Student: The target is Complex III assembly factor LYRM7 from Phlebotominae, possibly just one domain of it: MSATKLNVLQIFKKLHRTSHGVFRNDSHALSAVRMKINEEFRKNSGCKDAEEIQKLIKLAEEVETELRTSVVQAKIIK

The starting binder is a nanobody, numbered sequentially along its chain: EVQLVESGGGLVQAGGSLRLSCVASGISVFINKLAWYRQPPGNERDWVATIDLFLPKYADSVKGRFTVSRDNAKNTLYLQMNSLEPEDTATYYCWDDDNKIWGQGTLVTVSS

Backbone model:
Amino acid sequence: MSATKLNVLQIFKKLHRTSHGVFRNDSHALSAVRMKINEEFRKNSGCKDAEEIQKLIKLAEEVETELRTSVVQAKIIK
Amino acid sequence: EVQLVESGGGLVQAGGSLRLSCVASGISVFINKLAWYRQPPGNERDWVATIDLFLPKYADSVKGRFTVSRDNAKNTLYLQMNSLEPEDTATYYCWDDDNKIWGQGTLVTVSS
Repeated sequence: MSATKLNVLQIFKKLHRTSHGVFRNDSHALSAVRMKINEEFRKNSGCKDAEEIQKLIKLAEEVETELRTSVVQAKIIK
Repeated sequence: EVQLVESGGGLVQAGGSLRLSCVASGISVFINKLAWYRQPPGNERDWVATIDLFLPKYADSVKGRFTVSRDNAKNTLYLQMNSLEPEDTATYYCWDDDNKIWGQGTLVTVSS
């Protein structure tokens, strides 16, 4: 596994860990966020272009920062 | 219940700027796939921009001039519109793609 692929796995795992911490009391929100993270990374799992992979890593880092710093656990009314 | 309430529309001179807001309830602006659409007078609704968890996407006609963003604390989606042209005149709608819900719209008029 290339160093770039290891970095992708690292940020993927970090996103899931942060999501669990933020949404641990809101199972609907946690499930929705996990599904979207999994889908985005699955869509890009075959990418071999280093520039596109680095773009994905940067996007994922930005989303993780937003989730950790600005997302408040919301009450979701269904 | 899910509700989307747009505001911030008005009259602006060509070349000017305007920021629209879409206050959401019953959903999370961070989680849900949200979009801006616009309906020019006498025409159909046109897609403007979409934001999901990741990178937003824009119609070619607004790229570089319009920016979507979200304020998670206020559960609000924004559309920043710069370098406005008379062709941007329309009623702007917020759309929740996950629940298929429209807001009521806010009118933007760009005068030359």

Tutor: All the structures and outcomes here are model predictions rather than experimental results.

Student: In the binder's CDR2, L55 packs against the target's L59. Is predicted binding preserved in the L55R variant?

Tutor: Preserved and improved, so this becomes the working design. Arginine still lies against L59, and the contacts alone don't explain the gain. Its charge may suit a spot near the target's E40.

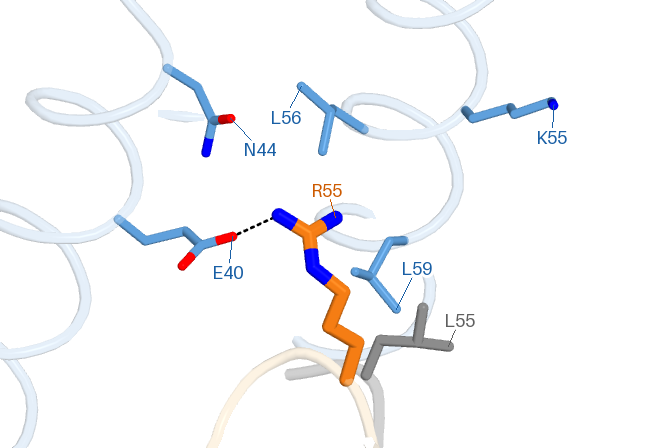
Binder replacement L55R near target E40, L56 and L59, with the old side chain gray, the new one orange and target residues blue. In every panel, a dashed line is a polar contact in that particular model; some don't hold up in repeat predictions, and the text doesn't count them.

Student: Next door, F54 nestles among the target's helical residues L15, I37, E40, F41, L59, A60 and V63. Does F54N gain or lose affinity?

Tutor: It loses predicted affinity. The binder shifts, and asparagine only grazes target L59, E62, V63 and E66. Binder I31 also leaves target A29, and binder D98 loses its salt bridge to target K36. A small polar group probably cannot fill this largely hydrophobic pocket.

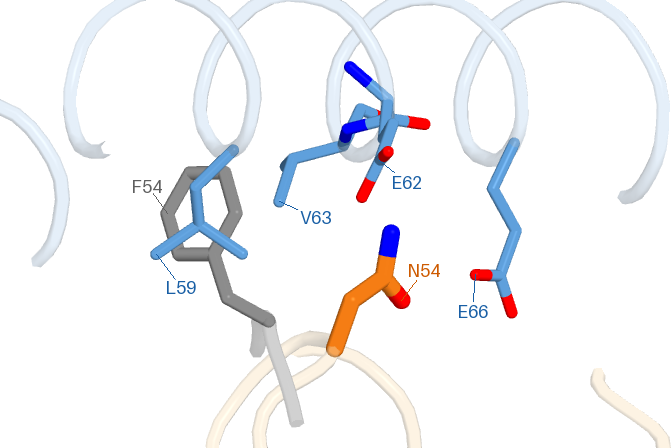
F54N near target L59, E62, V63 and E66, with the old binder overlaid on the new pose.

Student: F30, in CDR1, rests on the target's V63, E66, L67 and V71. What does F30Y do to complex formation?

Tutor: Complex formation is predicted to be strongly disfavoured, and no reliable pose emerges. Tyrosine adds only a hydroxyl, so I suspect the ring's tip sits where there is no room or hydrogen-bonding partner for one.

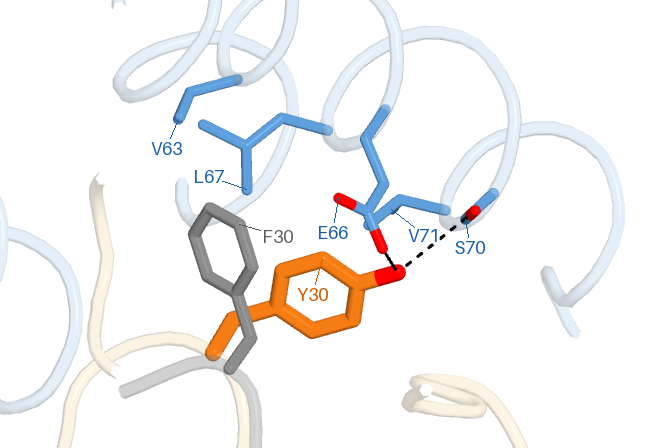
F30Y beside target V63, E66, L67 and V71.

Student: L53, in CDR2, lies against the target's K36 and V63. Is L53Y an upgrade over the working design?

Tutor: No, it's a large predicted downgrade, with no trustworthy placement of the binder. The bulkier, rigid ring may not fit the space that leucine occupies.

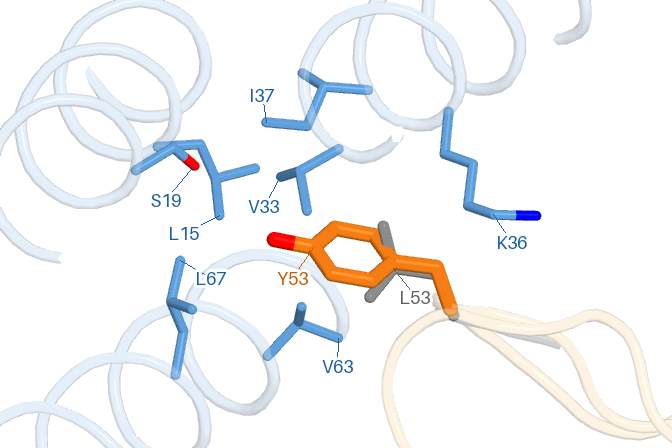
L53Y among target V33, K36, I37 and V63.

Student: Consider D52Y, which replaces a CDR2 aspartate salt-bridged to the target's K36. Does it raise, lower or preserve binding?

Tutor: It preserves predicted binding, and the working design keeps D52. Tyrosine packs against K36 instead. Either that packing compensates, or the salt bridge contributes little.

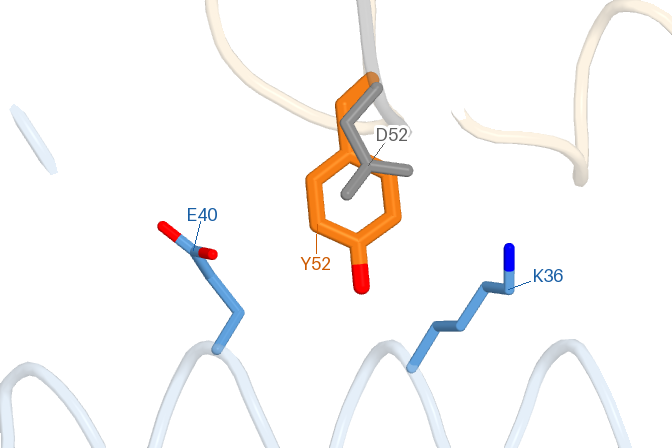
D52Y beside target K36 and E40.

Student: Back to F54, in the pocket around target I37, F41 and A60. Is binding preserved with F54M?

Tutor: No, it's predicted to be reduced. Methionine retains only target L59 and V63, and the salt bridges from binder R70 to target E66 and from binder D98 to target K36 disappear. Hydrophobicity alone seems insufficient, and the ring's broad, rigid shape probably matters too.

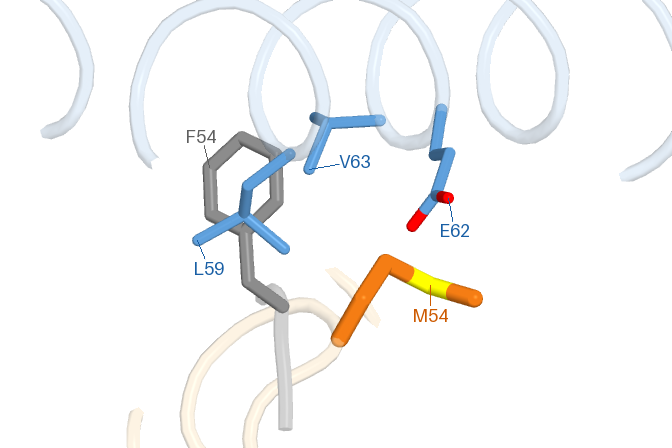
F54M near target L59, E62 and V63, with the old binder overlaid on the new pose.

Student: N99, in CDR3, has no consistent contact with the target. Does N99W gain or lose affinity?

Tutor: Neither; predicted affinity is conserved, and N99 stays. Tryptophan finds no lasting contact either, while neighbouring D98 loses its bridge to target K36. Extra bulk apparently offers little when it doesn't engage the target.

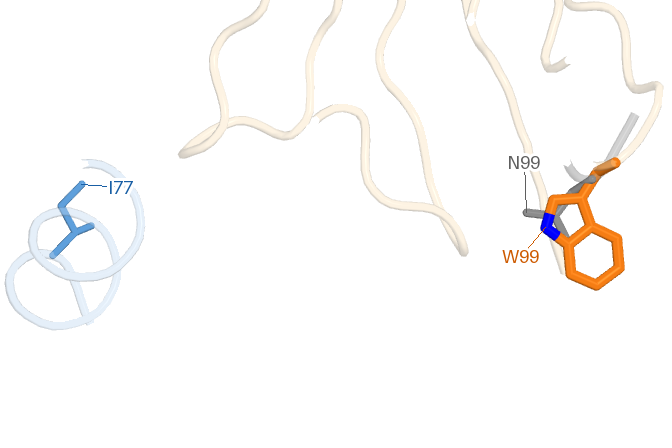
N99W shown with target I77.

Student: What do you predict for F54K, which puts lysine in place of the ring packed against target L15, I37 and F41?

Tutor: Complex formation is predicted to be disfavoured. The binder moves, and lysine lies on target E62 and V63, forming a salt bridge with E66. Binder I31 loses target F23 and A29, and binder D98 loses target K36. The new charge pair seems a poor trade for a filled pocket, so F54 stays.

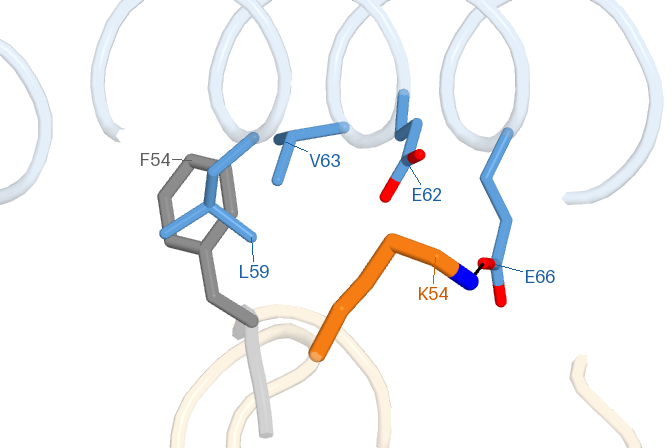
F54K near target E62, V63 and E66, with the old binder overlaid on the new pose.

Student: K33, in CDR1, only brushes the target's K36. Is K33T an upgrade?

Tutor: Yes, a large predicted upgrade, and it joins L55R in the working design. Threonine hydrogen-bonds to K36, although binder D52 loses its bridge to that lysine. The likely benefit is that a repelling positive charge beside K36 gives way to a small polar partner.

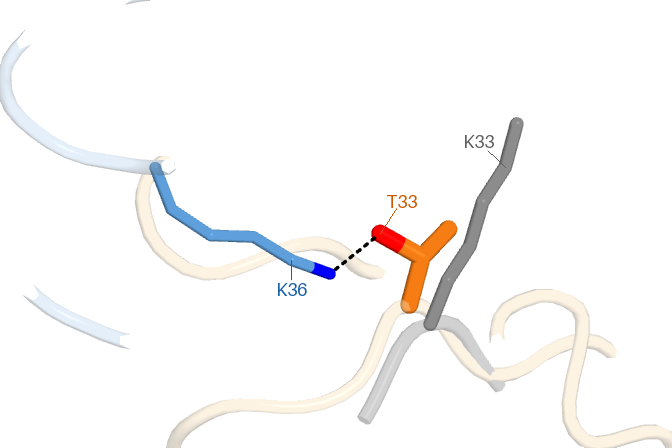
K33T beside target K36.

Student: Consider S28Y in CDR1, where serine makes no regular contact with the target. Does it raise, lower or preserve binding?

Tutor: It raises predicted binding and is carried forward. Tyrosine packs against target F23, A29 and I76 and hydrogen-bonds to D26, a target loop residue. It appears to extend the interface, with a ring for the nonpolar surface and a hydroxyl for the acid.

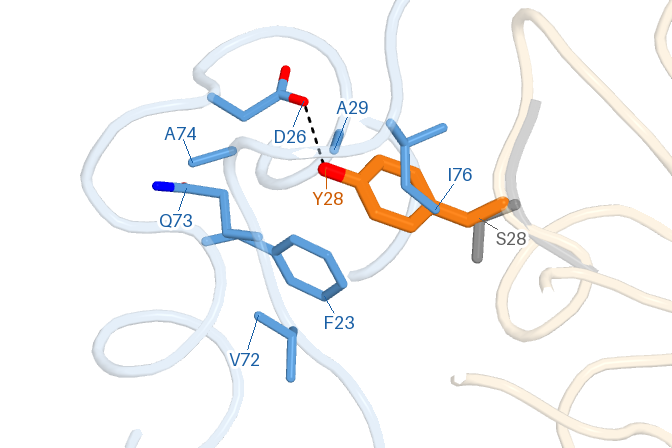
S28Y among target F23, D26, A29 and I76.

Student: I31, also in CDR1, now sits against the target's F23, A29, A32 and V33. Is binding preserved with I31T?

Tutor: No, it's predicted to be greatly reduced. Threonine keeps F23 and V33 and makes a backbone hydrogen bond to target K36, but loses A29 and A32. Binder T33 and L53 also lose their contacts with K36. A smaller, more polar side chain probably covers this hydrophobic patch poorly and unsettles its neighbours.

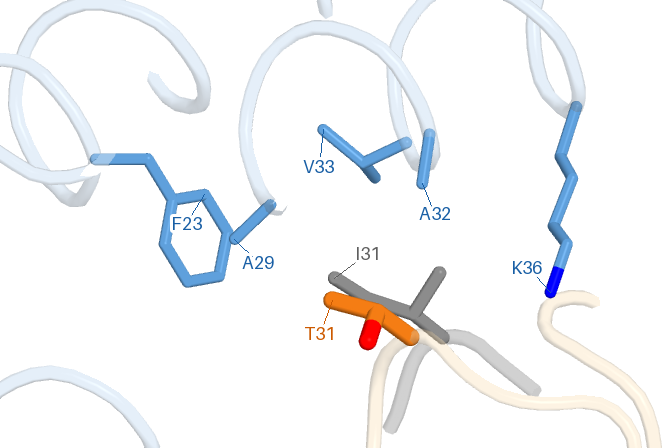
I31T against target F23, A29, A32, V33 and K36.

Student: Does L53E gain or lose affinity, with glutamate replacing the leucine that rests on target K36 and V63?

Tutor: It loses predicted affinity. Glutamate barely reaches target V33, K36, I37 and V63, and forms no salt bridge with the lysine. Binder F54 also slips off target F41 and A60. A charge seems ill-suited to these mostly nonpolar surroundings.

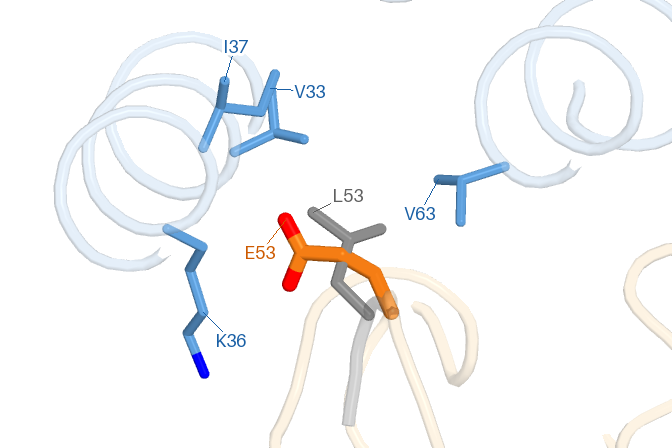
L53E among target V33, K36, I37 and V63.

Student: F30 still covers target V63, E66, L67 and V71. What is the outlook for F30I?

Tutor: It's predicted to leave complex formation about the same, so F30 stays. Isoleucine keeps E66 and L67 but gives up V63 and V71, and binder L53 comes off target K36. Set beside F30Y, this suggests the site accepts a smaller hydrophobic group more readily than a longer one with a polar tip.

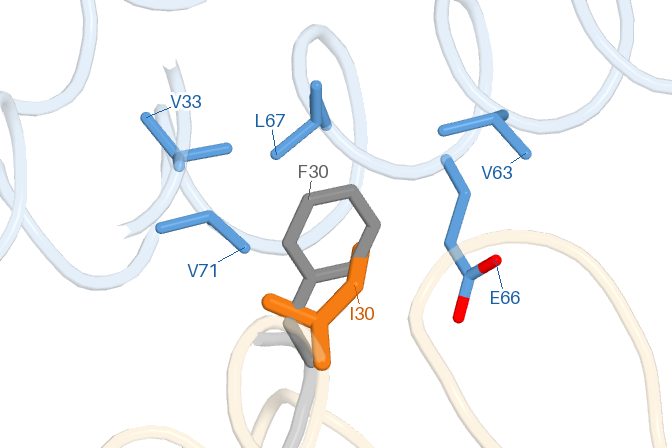
F30I beside target V63, E66, L67 and V71.

Student: Binder T33 hydrogen-bonds to the target's K36. Is T33D an upgrade?

Tutor: No, it's predicted to be a sideways move, and T33 remains. Aspartate makes a salt bridge with K36, yet does no better than the neutral hydrogen bond. The cost of stripping water from a charge may offset the attraction.

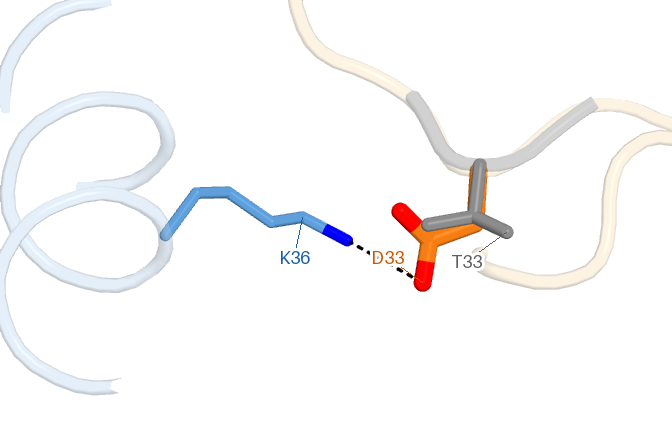
T33D beside target K36.

Student: Consider I31W, at the isoleucine touching target F23, A29, A32 and V33. Does it raise, lower or preserve binding?

Tutor: It lowers predicted binding sharply, leaving no dependable pose. Tryptophan is probably too large. Together with I31T, this points to a snug site that needs both nonpolar character and moderate size.

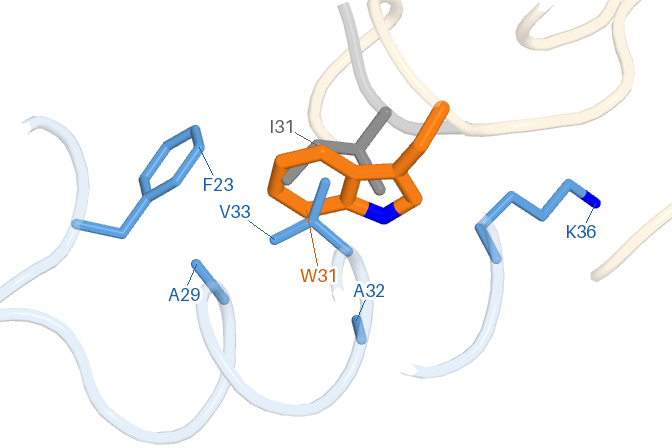
I31W against target F23, A29, A32 and V33.

Student: Binder Y28 packs against target F23, A29 and I76 and hydrogen-bonds to D26. Does binding hold up with Y28L?

Tutor: No, it's predicted to be reduced. Leucine retains only F23. It has neither tyrosine's reach nor its hydroxyl, and since both go together, we can't tell which matters more.

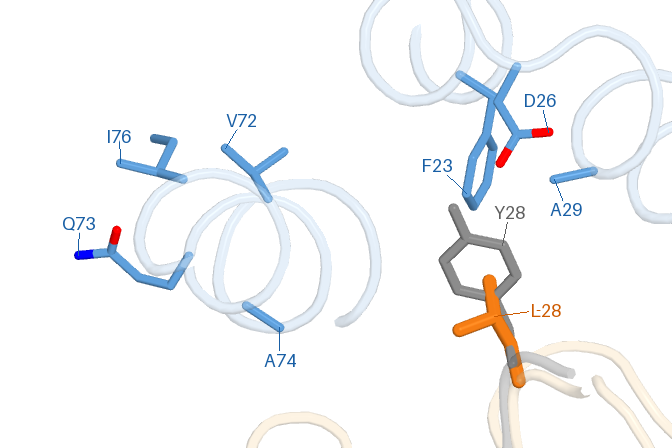
Y28L among target F23, D26, A29 and I76.

Student: Does T33E gain or lose affinity, compared with the threonine hydrogen-bonded to target K36?

Tutor: Neither; predicted affinity is conserved, so T33 stays. Glutamate only skims K36, while binder Y28 picks up target Q73 and a hydrogen bond to the backbone of A74. With threonine, aspartate and glutamate faring alike, the gain from K33T probably comes mainly from removing the binder's lysine.

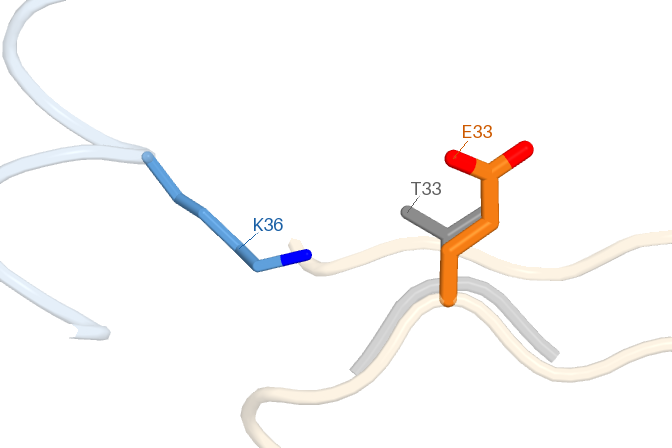
T33E beside target K36.

Student: D98, in CDR3, forms a salt bridge with the target's K36. How does D98E affect complex formation?

Tutor: It's predicted to have little effect, and D98 is retained. Glutamate keeps the bridge, binder Y28 gains contacts with target Q73 and A74, and binder D52 no longer sits close to the like-charged target E40. These adjustments bring no clear benefit, and either acid seems able to reach the flexible lysine.

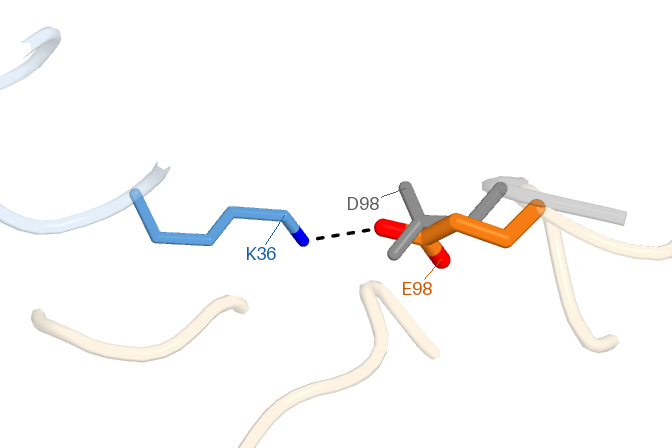
D98E beside target K36.

Student: Which design is best overall?

Tutor: The one carrying S28Y/K33T/L55R, which has a confidently modelled interface and is predicted to bind far better than the starting nanobody: EVQLVESGGGLVQAGGSLRLSCVASGIYVFINTLAWYRQPPGNERDWVATIDLFRPKYADSVKGRFTVSRDNAKNTLYLQMNSLEPEDTATYYCWDDDNKIWGQGTLVTVSS

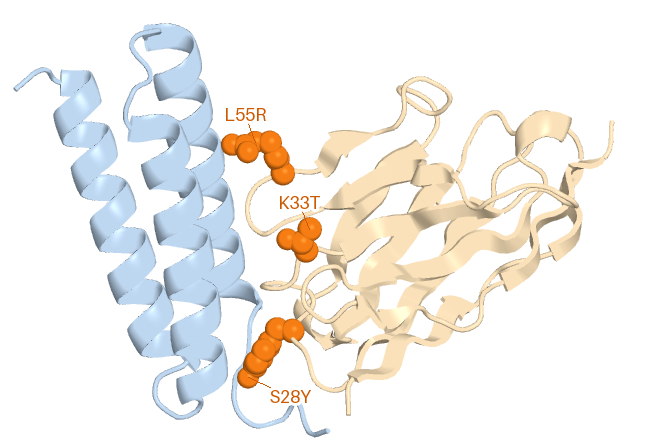
The whole final complex, with the target pale blue, the binder pale orange and the side chains that differ from the start as orange spheres.

Student: So what does this target want from a binder?

Tutor: The predictions favour well-fitted hydrophobic side chains from CDR1 and CDR2 against its helices. Binder position 54 does best with phenylalanine, filling the pocket around target L15, I37, F41, A60 and V63. Position 31 suits isoleucine, on the patch formed by target F23, A29, A32 and V33, and position 53 suits leucine, against target K36 and V63. Position 30 takes phenylalanine or isoleucine near target L67. At position 28, tyrosine is favoured, reaching from target F23 to the loop residues D26 and I76.

Around that core, the predictions favour threonine or an acid at binder position 33, beside target K36, and arginine at 55, which bridges to target E40 in the final model. Framework residues R70 and N72 engage target E66, and N75 touches target I76, though their importance is untested. Positions 52, 98 and 99 tolerate the replacements tried.

The predictions argue against lysine at binder position 33, polar or charged replacements at 31, 53 and 54, and larger side chains at 30, 31 and 53. They also discourage trading the rings at 28 and 54 for nonaromatic hydrophobic groups. Here, a new salt bridge is not expected to make up for lost packing.